Mutating an antibody Fv against a Micrococcaceae nucleotidyltransferase

The target was a nucleotidyltransferase from Micrococcaceae: MTEPVEVLADPSGVPVRVQWHSRWYVVLGEPARWFQRRAWWLETSRAERGRQGLVSHKIWRLELRLEAAPAAQSRTVDVVHDVHSGRWRVVRVHE

The starting Fv, numbered sequentially along each chain, was: VH: EVQLVQSGAEVKKPGASVKVSCKASGYTFTNYNIHWVRQAPGQGLEWIGYINPAYGNTTYRRKFQGRVTMTADTSTSTVYMELSSLRSEDTAVYYCARRYGIDLALGYWGQGTLVTVSS VL: DVQVTQSPSSLSASVGDRVTITCRSSQSDDDGLANYNLSWYLHKPGKAPQLLIYEADNRASGVPDRFSGSGSGTDFTLTISSLQPEDFATYYCQQGSFQQRTFGQGTKVEIK

The two are predicted to dock like this:
């Protein structure tokens, strides 16, 4: 299940603040990028996205802490950025 | 040009503390964490932790928790690392470093600060 | 905690040799997502470490093209296609994550 989210990034494009469920979070640490594993058999869609047939999706793994509650327990989420539309989505919430 | 310039060498006795500085220039200081890495003689590189200078929050490797304190002074674009309860095993060259770009690699390094702990 | 192991611990080579160093990280792929957060460094005594490769296979600016990286997940490789005199050094890999950096123990490349 995915949901839209607002992400503020630093000048390099690294997420630093996130608005999720109408609340602001600070991104802790330095978020890691993960890459969706590319399977060779999925290259059948290369015709439509032929220039991108080898493209993997870049997923940011973020540790979020409520900005208003510095003592709150953090949460880990995975977000994706559609650079074409500029939109961000939460694609996974970790326990 | 990104530059990280560290304070000079230190000689300390066991049980003392040392505070090493790292002055950043050539970029917006609060946009990047500063990491500390050390190398003891004959040993490999060992990551200590980092500080976010925008908010002052830190993350330390578990081994150093309770002995290391990092602080930042945004008015001078300087980070400090203080290591307490020094032992001879803490003799090392200490480096500050910043990430290269969007990635997690450390691309910019200070010149290193030799800290010698001897009786 | 993430564990990172390099192989070999040391090697002897001649100028012109092809050198391969491997790095194994306990940080694996997760739920179909590949780990590429591995970087390689060159370190000479008296100098700061120098970044060679970031995100597994990208050369940092100014790094000669004889250096290349490959791999993902748990297994990564640094290759020097034709060893030069200035390449005798200790090489480190580093696994990055959101809260820590973990260096391998290093590989010393010595002149034969």
């Amino acid at each position: 299940m995915t949901e839209p989210v607002e992400v503020l990034a630093d000048p390099s494009g690294v997420p630093v603040r996130v608005q999720w469920h109408s609340r602001w979070y600070v991104v802790l640490g330095e978020p890691a990028r993960w890459f969706q594993r590319r399977a060779w058999w999925l290259e059948t869609s290369r015709a439509e996205r032929g220039r991108q047939g080898l493209v993997s999706h870049k997923i940011w793994r973020l540790e979020l802490r409520l900005e208003a509650a510095p003592a709150a327990q953090s949460r880990t989420v995975d977000v994706v950025h559609d650079v074409h539309s500029g939109r961000w989505r939460v694609v996974r919430v970790h326990e | 040009e990104v530059q990280l310039v560290q304070s000079g060498a230190e000689v300390k006795k066991p049980g003392a503390s040392v505070k090493v500085s790292c002055k950043a220039s050539g970029y917006t200081f609060t946009n990047y964490n500063i990491h500390w890495v050390r190398q003891a003689p004959g040993q490999g590189l060992e990551w200590i932790g980092y500080i976010n200078p925008a908010y002052g929050n830190t993350t330390y490797r578990r081994k150093f928790q309770g002995r290391v304190t990092m602080t930042a002074d945004t008015s001078t674009s300087t980070v400090y690392m203080e290591l307490s309860s020094l032992r001879s095993e803490d003799t090392a060259v200490y480096y500050c470093a910043r990430r290269y770009g969007i990635d997690l690699a450390l691309g910019y390094w200070g010149q290193g600060t030799l800290v010698t702990v001897s009786s | 905690d993430v564990q990172v192991t390099q192989s070999p611990s040391s090697l002897s080579a001649s100028v012109g040799d092809r050198v391969t160093i491997t790095c194994r990280s306990s940080q694996s792929d997760d739920d179909g997502l590949a780990n590429y957060n591995l970087s390689w460094y060159l370190h000479k005594p008296g100098k700061a470490p120098q970044l060679l490769i970031y995100e597994a296979d990208n050369r940092a600016s100014g790094v000669p093209d004889r250096f290349s990286g490959s791999g993902s997940g748990t297994d990564f490789t640094l290759t020097i296609s034709s060893l030069q005199p200035e390449d005798f050094a200790t090489y480190y890999c580093q696994q990055g994550s959101f809260q820590q950096r973990t260096f391998g123990q290093g590989t010393k490349v010595e002149i034969k």

All structures and outcomes here were computed rather than measured, so they are plausible predictions that remain untested.

The first variant combined VH L104M with VL D57S, and the modelled interface improved. In CDR-H3, leucine had rested against target Glu30 and Ala32, whereas methionine kept only Ala32. VL position 57 made no lasting contact either way. VH Asn33 moved its hydrogen bond from target Glu30 to the Gly29 backbone, VH Tyr50 bonded to the Glu30 backbone, and VH Tyr55 reached target Val26. The flexible methionine may have let these neighbours settle, though its effect was not isolated. This variant became the incumbent.

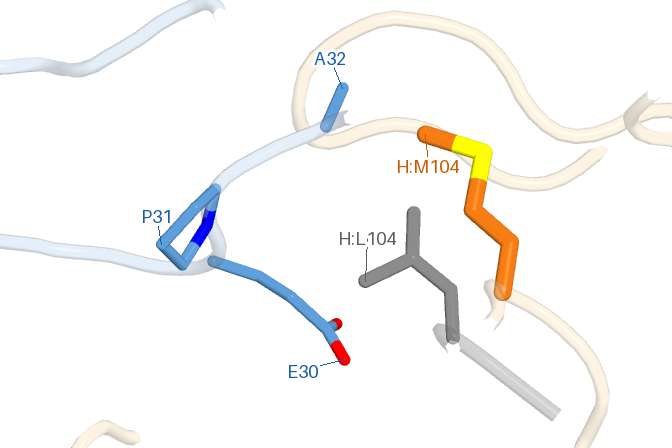
VH L104M beside target Glu30, Pro31 and Ala32, with the old side chain gray, the new one orange and target residues blue. Throughout, dashed lines are the polar contacts of just the one model drawn; the text goes by what most predictions agree on, which may be fewer bonds.

With VH N33I and VL F98D, computed binding was essentially unchanged, and the incumbent stayed. Isoleucine lay against target Gly29 and Glu30 but could not keep asparagine's hydrogen bond. In CDR-L3, aspartate gave up the phenylalanine's packing against target Arg61, Leu62 and Thr76. VH Arg99 gained a salt bridge to target Glu30 and contact with Val14, which may have offset the losses.

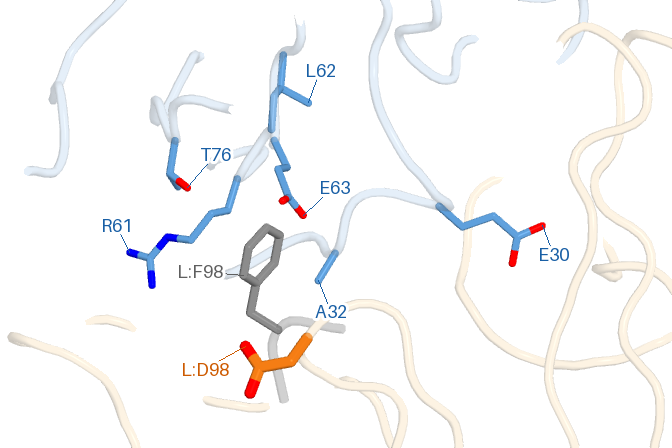
VL F98D with target Arg61, Leu62, Glu63 and Thr76.

Pairing VH N52D with VL F98L came out far behind in the prediction. The asparagine had only grazed target Val27, Leu28 and Gly29, while the phenylalanine had covered the patch around Arg61. The variant could not be placed reliably on the target, so no new contacts were available to explain the result.

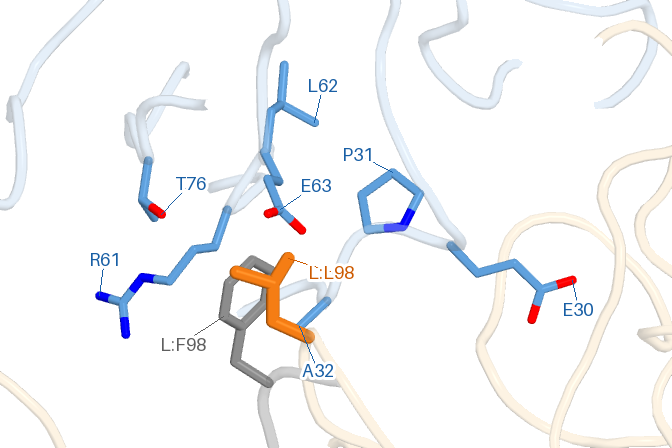
VL F98L with target Ala32, Arg61, Leu62 and Thr76.

VL Y36K together with VL F98D underperformed in silico. Lysine preserved the tyrosine's contact with target Phe35, but the Fv shifted and the aspartate sat near target Glu63, where like charges would repel. VH Tyr55 also lost its hold on target Val26 and Leu28. The same aspartate had been tolerated alongside VH N33I, so its cost may depend on the accompanying mutation.

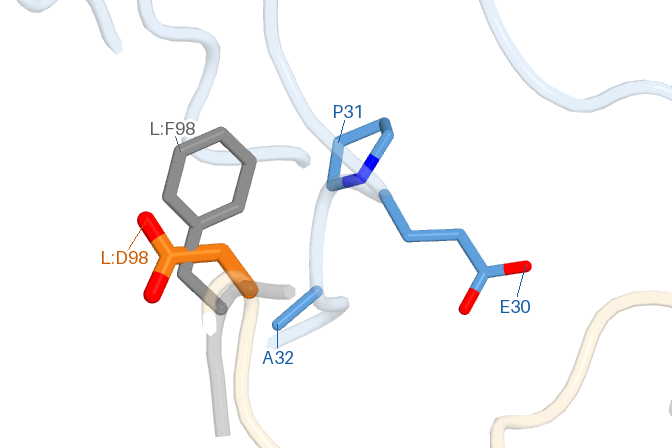
VL F98D near target Glu30, Pro31 and Ala32, with the old binder laid onto the new pose.

When VH N57L accompanied VL F98L, computed binding went down sharply. The CDR-H2 asparagine had packed against target Leu28, which its replacement only brushed, and VH Tyr55 lost that residue too. The leucine in VL merely skimmed the surface around target Arg61. Both new side chains were hydrophobic, but apparently neither had the shape to fit closely.

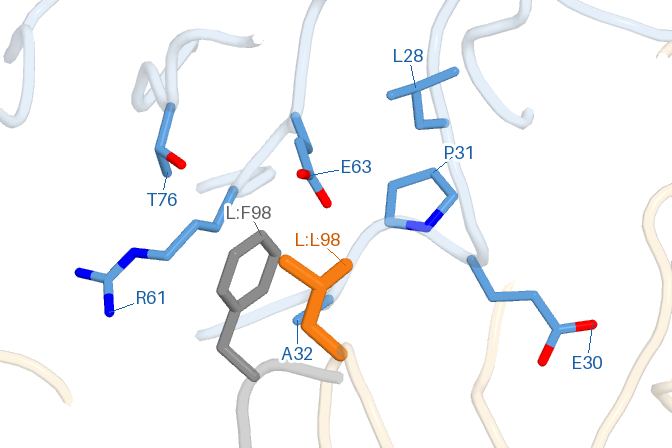
VL F98L with target Pro31, Ala32, Arg61 and Glu63.

The variant carrying VH Y55E and VH R99H was expected to be a much weaker binder. The tyrosine had covered target Val26 and Leu28, and the arginine had formed a salt bridge with target Asp10. No dependable pose emerged. Plausibly, glutamate suited the hydrophobic patch poorly, and the shorter, mostly neutral histidine could not replace the arginine's charge.

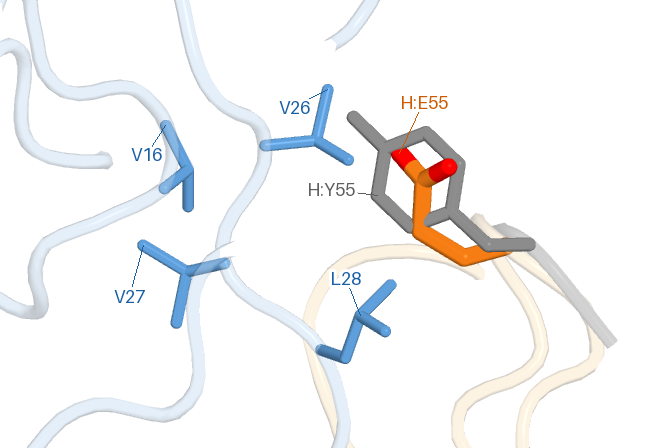
VH Y55E near target Val26 and Leu28, with the variant laid onto the earlier design's pose.

After VH H35K and VL F98Y, the modelled interface deteriorated. Lysine turned a hydrogen bond with target Glu30 into a salt bridge. Tyrosine hydrogen-bonded to target Arg61 and touched Trp34 but left Leu62 and Thr76, while VH Tyr55 lost target Leu28. Polar groups must shed water to enter an interface, and the new bonds may not have repaid that cost and the lost packing.

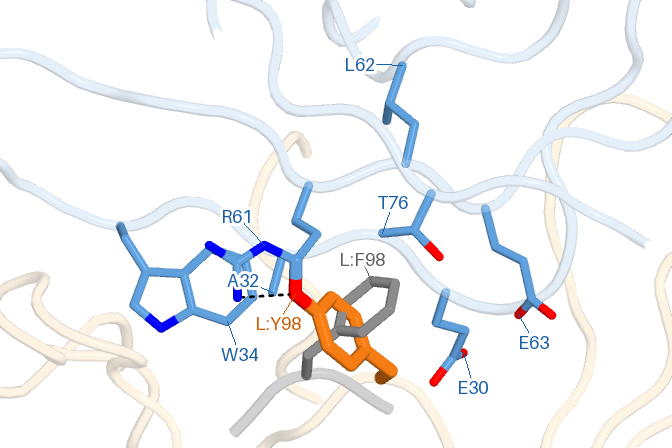
VL F98Y with target Trp34, Arg61, Leu62 and Thr76.

VH I102Y plus VL Q99H underperformed in silico by a wide margin. The CDR-H3 isoleucine had fitted against target Ser12, Val14 and Arg33; tyrosine instead hydrogen-bonded to Arg33 and leaned on it and Trp60. Histidine kept the glutamine's hydrogen bond to target Glu63. Farther away, VH Tyr55 and VH Asn57 left target Leu28 and VH Tyr50 lost its backbone bond, suggesting that the bulkier rings disturbed the seating of CDR-H2.

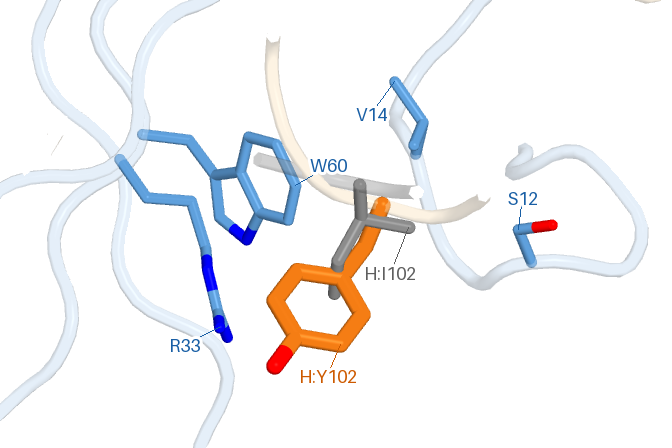
VH I102Y with target Ser12, Val14, Arg33 and Trp60.

Pairing VH Y50H with VL L33E came out ahead in the prediction. Histidine still touched target Glu30 but lost the tyrosine's backbone bond and its contact with Gly29. In CDR-L1, glutamate kept the leucine's contact with target Trp34 but not Ala32. These local losses did not explain the gain. It may have arisen elsewhere, as VH Arg99 formed a salt bridge with target Glu30, VL Phe98 reached target Glu63 and VL Gln99 met target Gly29. Both mutations passed into the new incumbent.

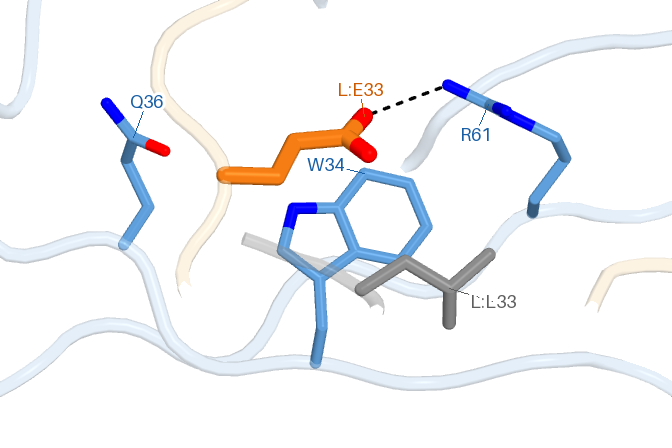
VL L33E near target Trp34, Gln36 and Arg61, with the old binder laid onto the new pose.

With VH N57V and VL F98Y, computed binding dropped steeply. Valine made only glancing contact with target Leu28, where asparagine had packed. Tyrosine retained target Arg61 and Glu63 and added Pro31, but gave up Ala32, Leu62 and Thr76. VL Gln99 also lost its bond to the target Glu30 backbone. Even an added hydroxyl seemed enough to reposition the ring, although the valine could share the blame.

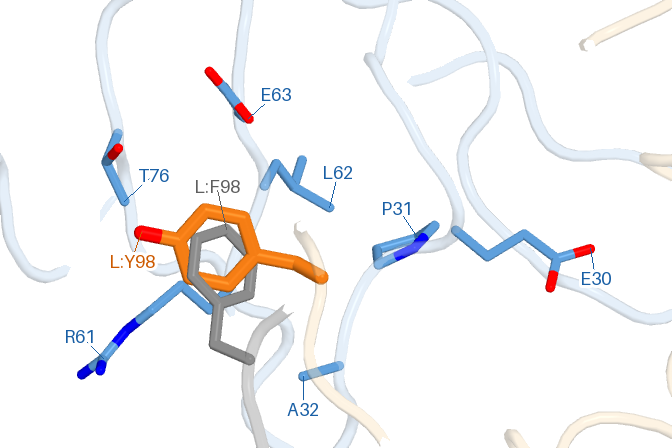
VL F98Y with target Pro31, Ala32, Arg61 and Glu63.

VL N37D and VL F98E gave a variant expected to bind far more weakly. The asparagine had hydrogen-bonded to the backbone of target Arg33, and the phenylalanine had lain on a patch that included target Glu63. Repulsion from that acid was a possible cause, but the model found no convincing arrangement in which to check it.

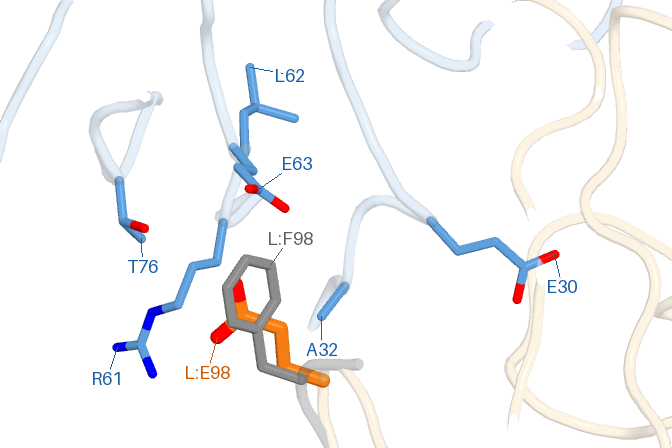
VL F98E near target Glu30, Arg61 and Glu63, with the variant laid onto the earlier design's pose.

The reversion VH H50Y, joined by VL R101K, outperformed the incumbent in silico and replaced it. Tyrosine regained its contact with target Gly29 and its bond to the Glu30 backbone, while lysine preserved the arginine's salt bridge to Glu30. VH Asn52 and VH Asn57 now hydrogen-bonded to the backbone of target Leu28, although VH Arg99 lost its bridge to Glu30. Better backbone recognition probably helped, but neither mutation could be credited alone.

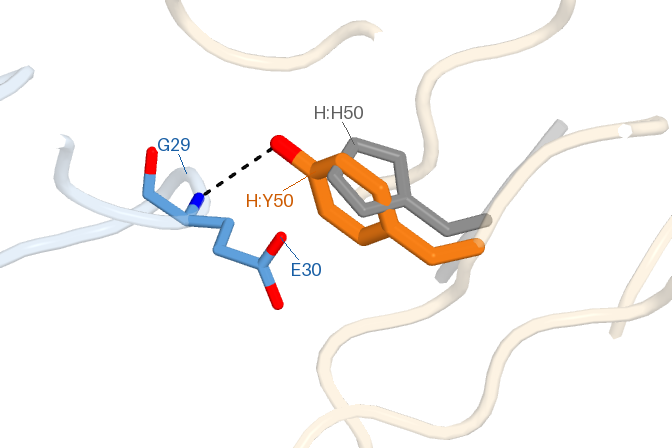
VH H50Y with target Gly29 and Glu30.

On introducing VH N57E and VL Q99N, the modelled interface deteriorated greatly. Glutamate still touched target Leu28, but its backbone bond moved to Gly29 and its charge lay near target Glu63. The shorter asparagine in VL exchanged the bond to Glu63 for bonds to the Glu30 backbone. Target Glu63 thus lost a partner and acquired an acidic neighbour, a likely penalty, and VH Asn52 also let go of the Leu28 backbone.

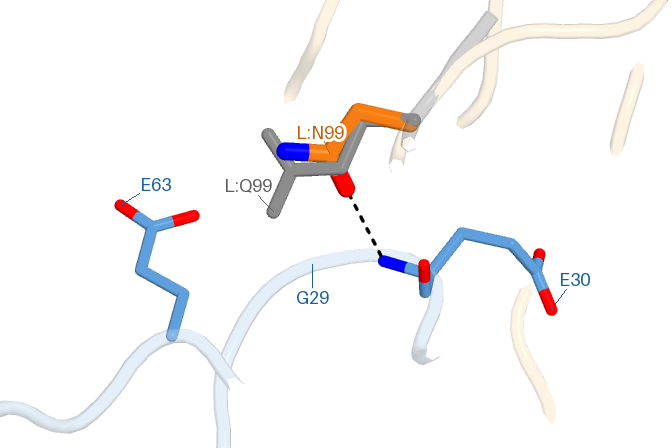
VL Q99N with target Gly29, Glu30 and Glu63.

VH R99Y with VL N37D fell far behind in the prediction. The arginine had paired with target Asp10 and rested on Val14, whereas the asparagine by now scarcely reached target Arg33. The variant had no trustworthy pose. As with histidine at VH position 99, losing the positive charge beside Asp10 was a reasonable suspect.

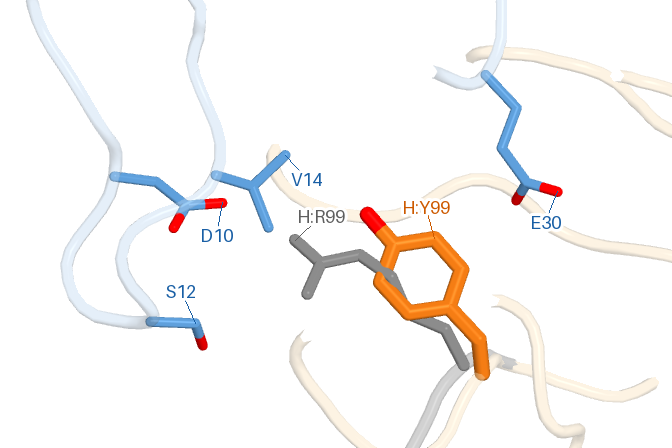
VH R99Y near target Asp10, Val14 and Glu30, with the variant laid onto the earlier design's pose.

Combining VL E33Y and VL F98D sent computed binding far down. Glutamate had only brushed target Arg38, while tyrosine packed against Trp34, Gln36 and Ile59. Aspartate, however, abandoned the phenylalanine's contacts with target Ala32, Arg61 and Thr76. The CDR-H2 bonds to target Leu28 and the VL Gln99 bond to target Glu63 also disappeared. Closer contact through CDR-L1 apparently could not make up for these losses.

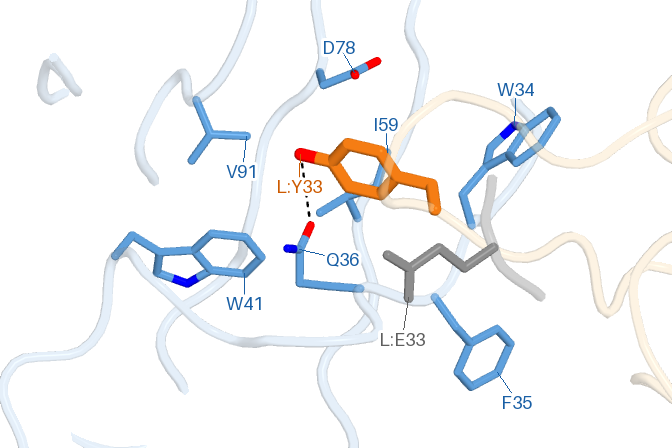
VL E33Y near target Trp34, Gln36 and Ile59, with the old binder laid onto the new pose.

A variant with VH N33S and VL F98V was predicted to be a much weaker binder. The asparagine had hardly touched target Glu30, while the phenylalanine had spanned target Ala32, Arg61 and Thr76. Valine may have been too short for that role, but without a reliable pose the cause remained open.

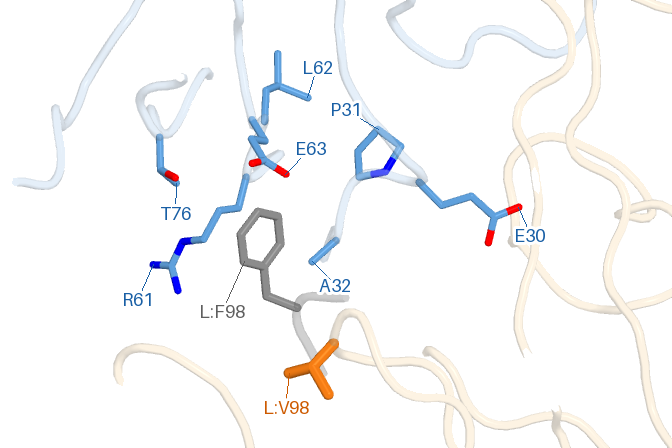
VL F98V with target Ala32, Arg61 and Thr76.

The best design overall carried VH L104M and VL L33E, D57S and R101K, with VH Tyr50 restored. It had a confidently modelled interface and came out far ahead of the start in the prediction: VH: EVQLVQSGAEVKKPGASVKVSCKASGYTFTNYNIHWVRQAPGQGLEWIGYINPAYGNTTYRRKFQGRVTMTADTSTSTVYMELSSLRSEDTAVYYCARRYGIDMALGYWGQGTLVTVSS VL: DVQVTQSPSSLSASVGDRVTITCRSSQSDDDGEANYNLSWYLHKPGKAPQLLIYEASNRASGVPDRFSGSGSGTDFTLTISSLQPEDFATYYCQQGSFQQKTFGQGTKVEIK

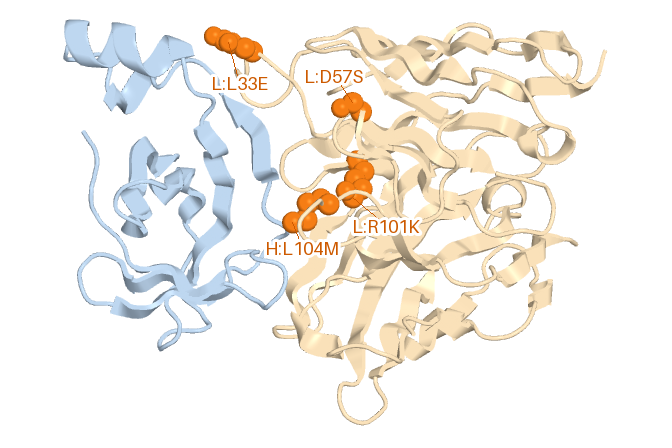
The whole final complex, with the target pale blue, the binder pale orange and side chains that differ from the start as orange spheres.

Against this target, the predictions favored a binder that surrounded Glu30 with a positive side chain from VL Lys101, a hydrogen bond from VH His35, and packing from VH Tyr50 and the flexible VH Met104. Next to it, they favored an aromatic VH Tyr55 over target Val26 and Leu28, with the small neutral amides of VH Asn52 and VH Asn57 bonding to the Leu28 backbone. Loosened contact with Leu28 recurred among the variants that fell behind. VH Ile102 supplied aliphatic packing around target Val14 and Trp60, VL Tyr36 met target Phe35, and VL Gln99 offered target Glu63 a neutral partner. Complementary charges completed the interface: VH Arg99 faced target Asp10, and VL Asp30, Asp31 and Glu55 faced target Arg61, Arg92 and Arg33, respectively.

The predictions also favored keeping phenylalanine at VL position 98, since no variant replacing it came out ahead and only one held level. They argued against acids near target Glu63, removing the charge of VH Arg99, and gaining contacts elsewhere at the expense of CDR-H2. Because mutations were made in pairs, these preferences for individual positions remain inferences.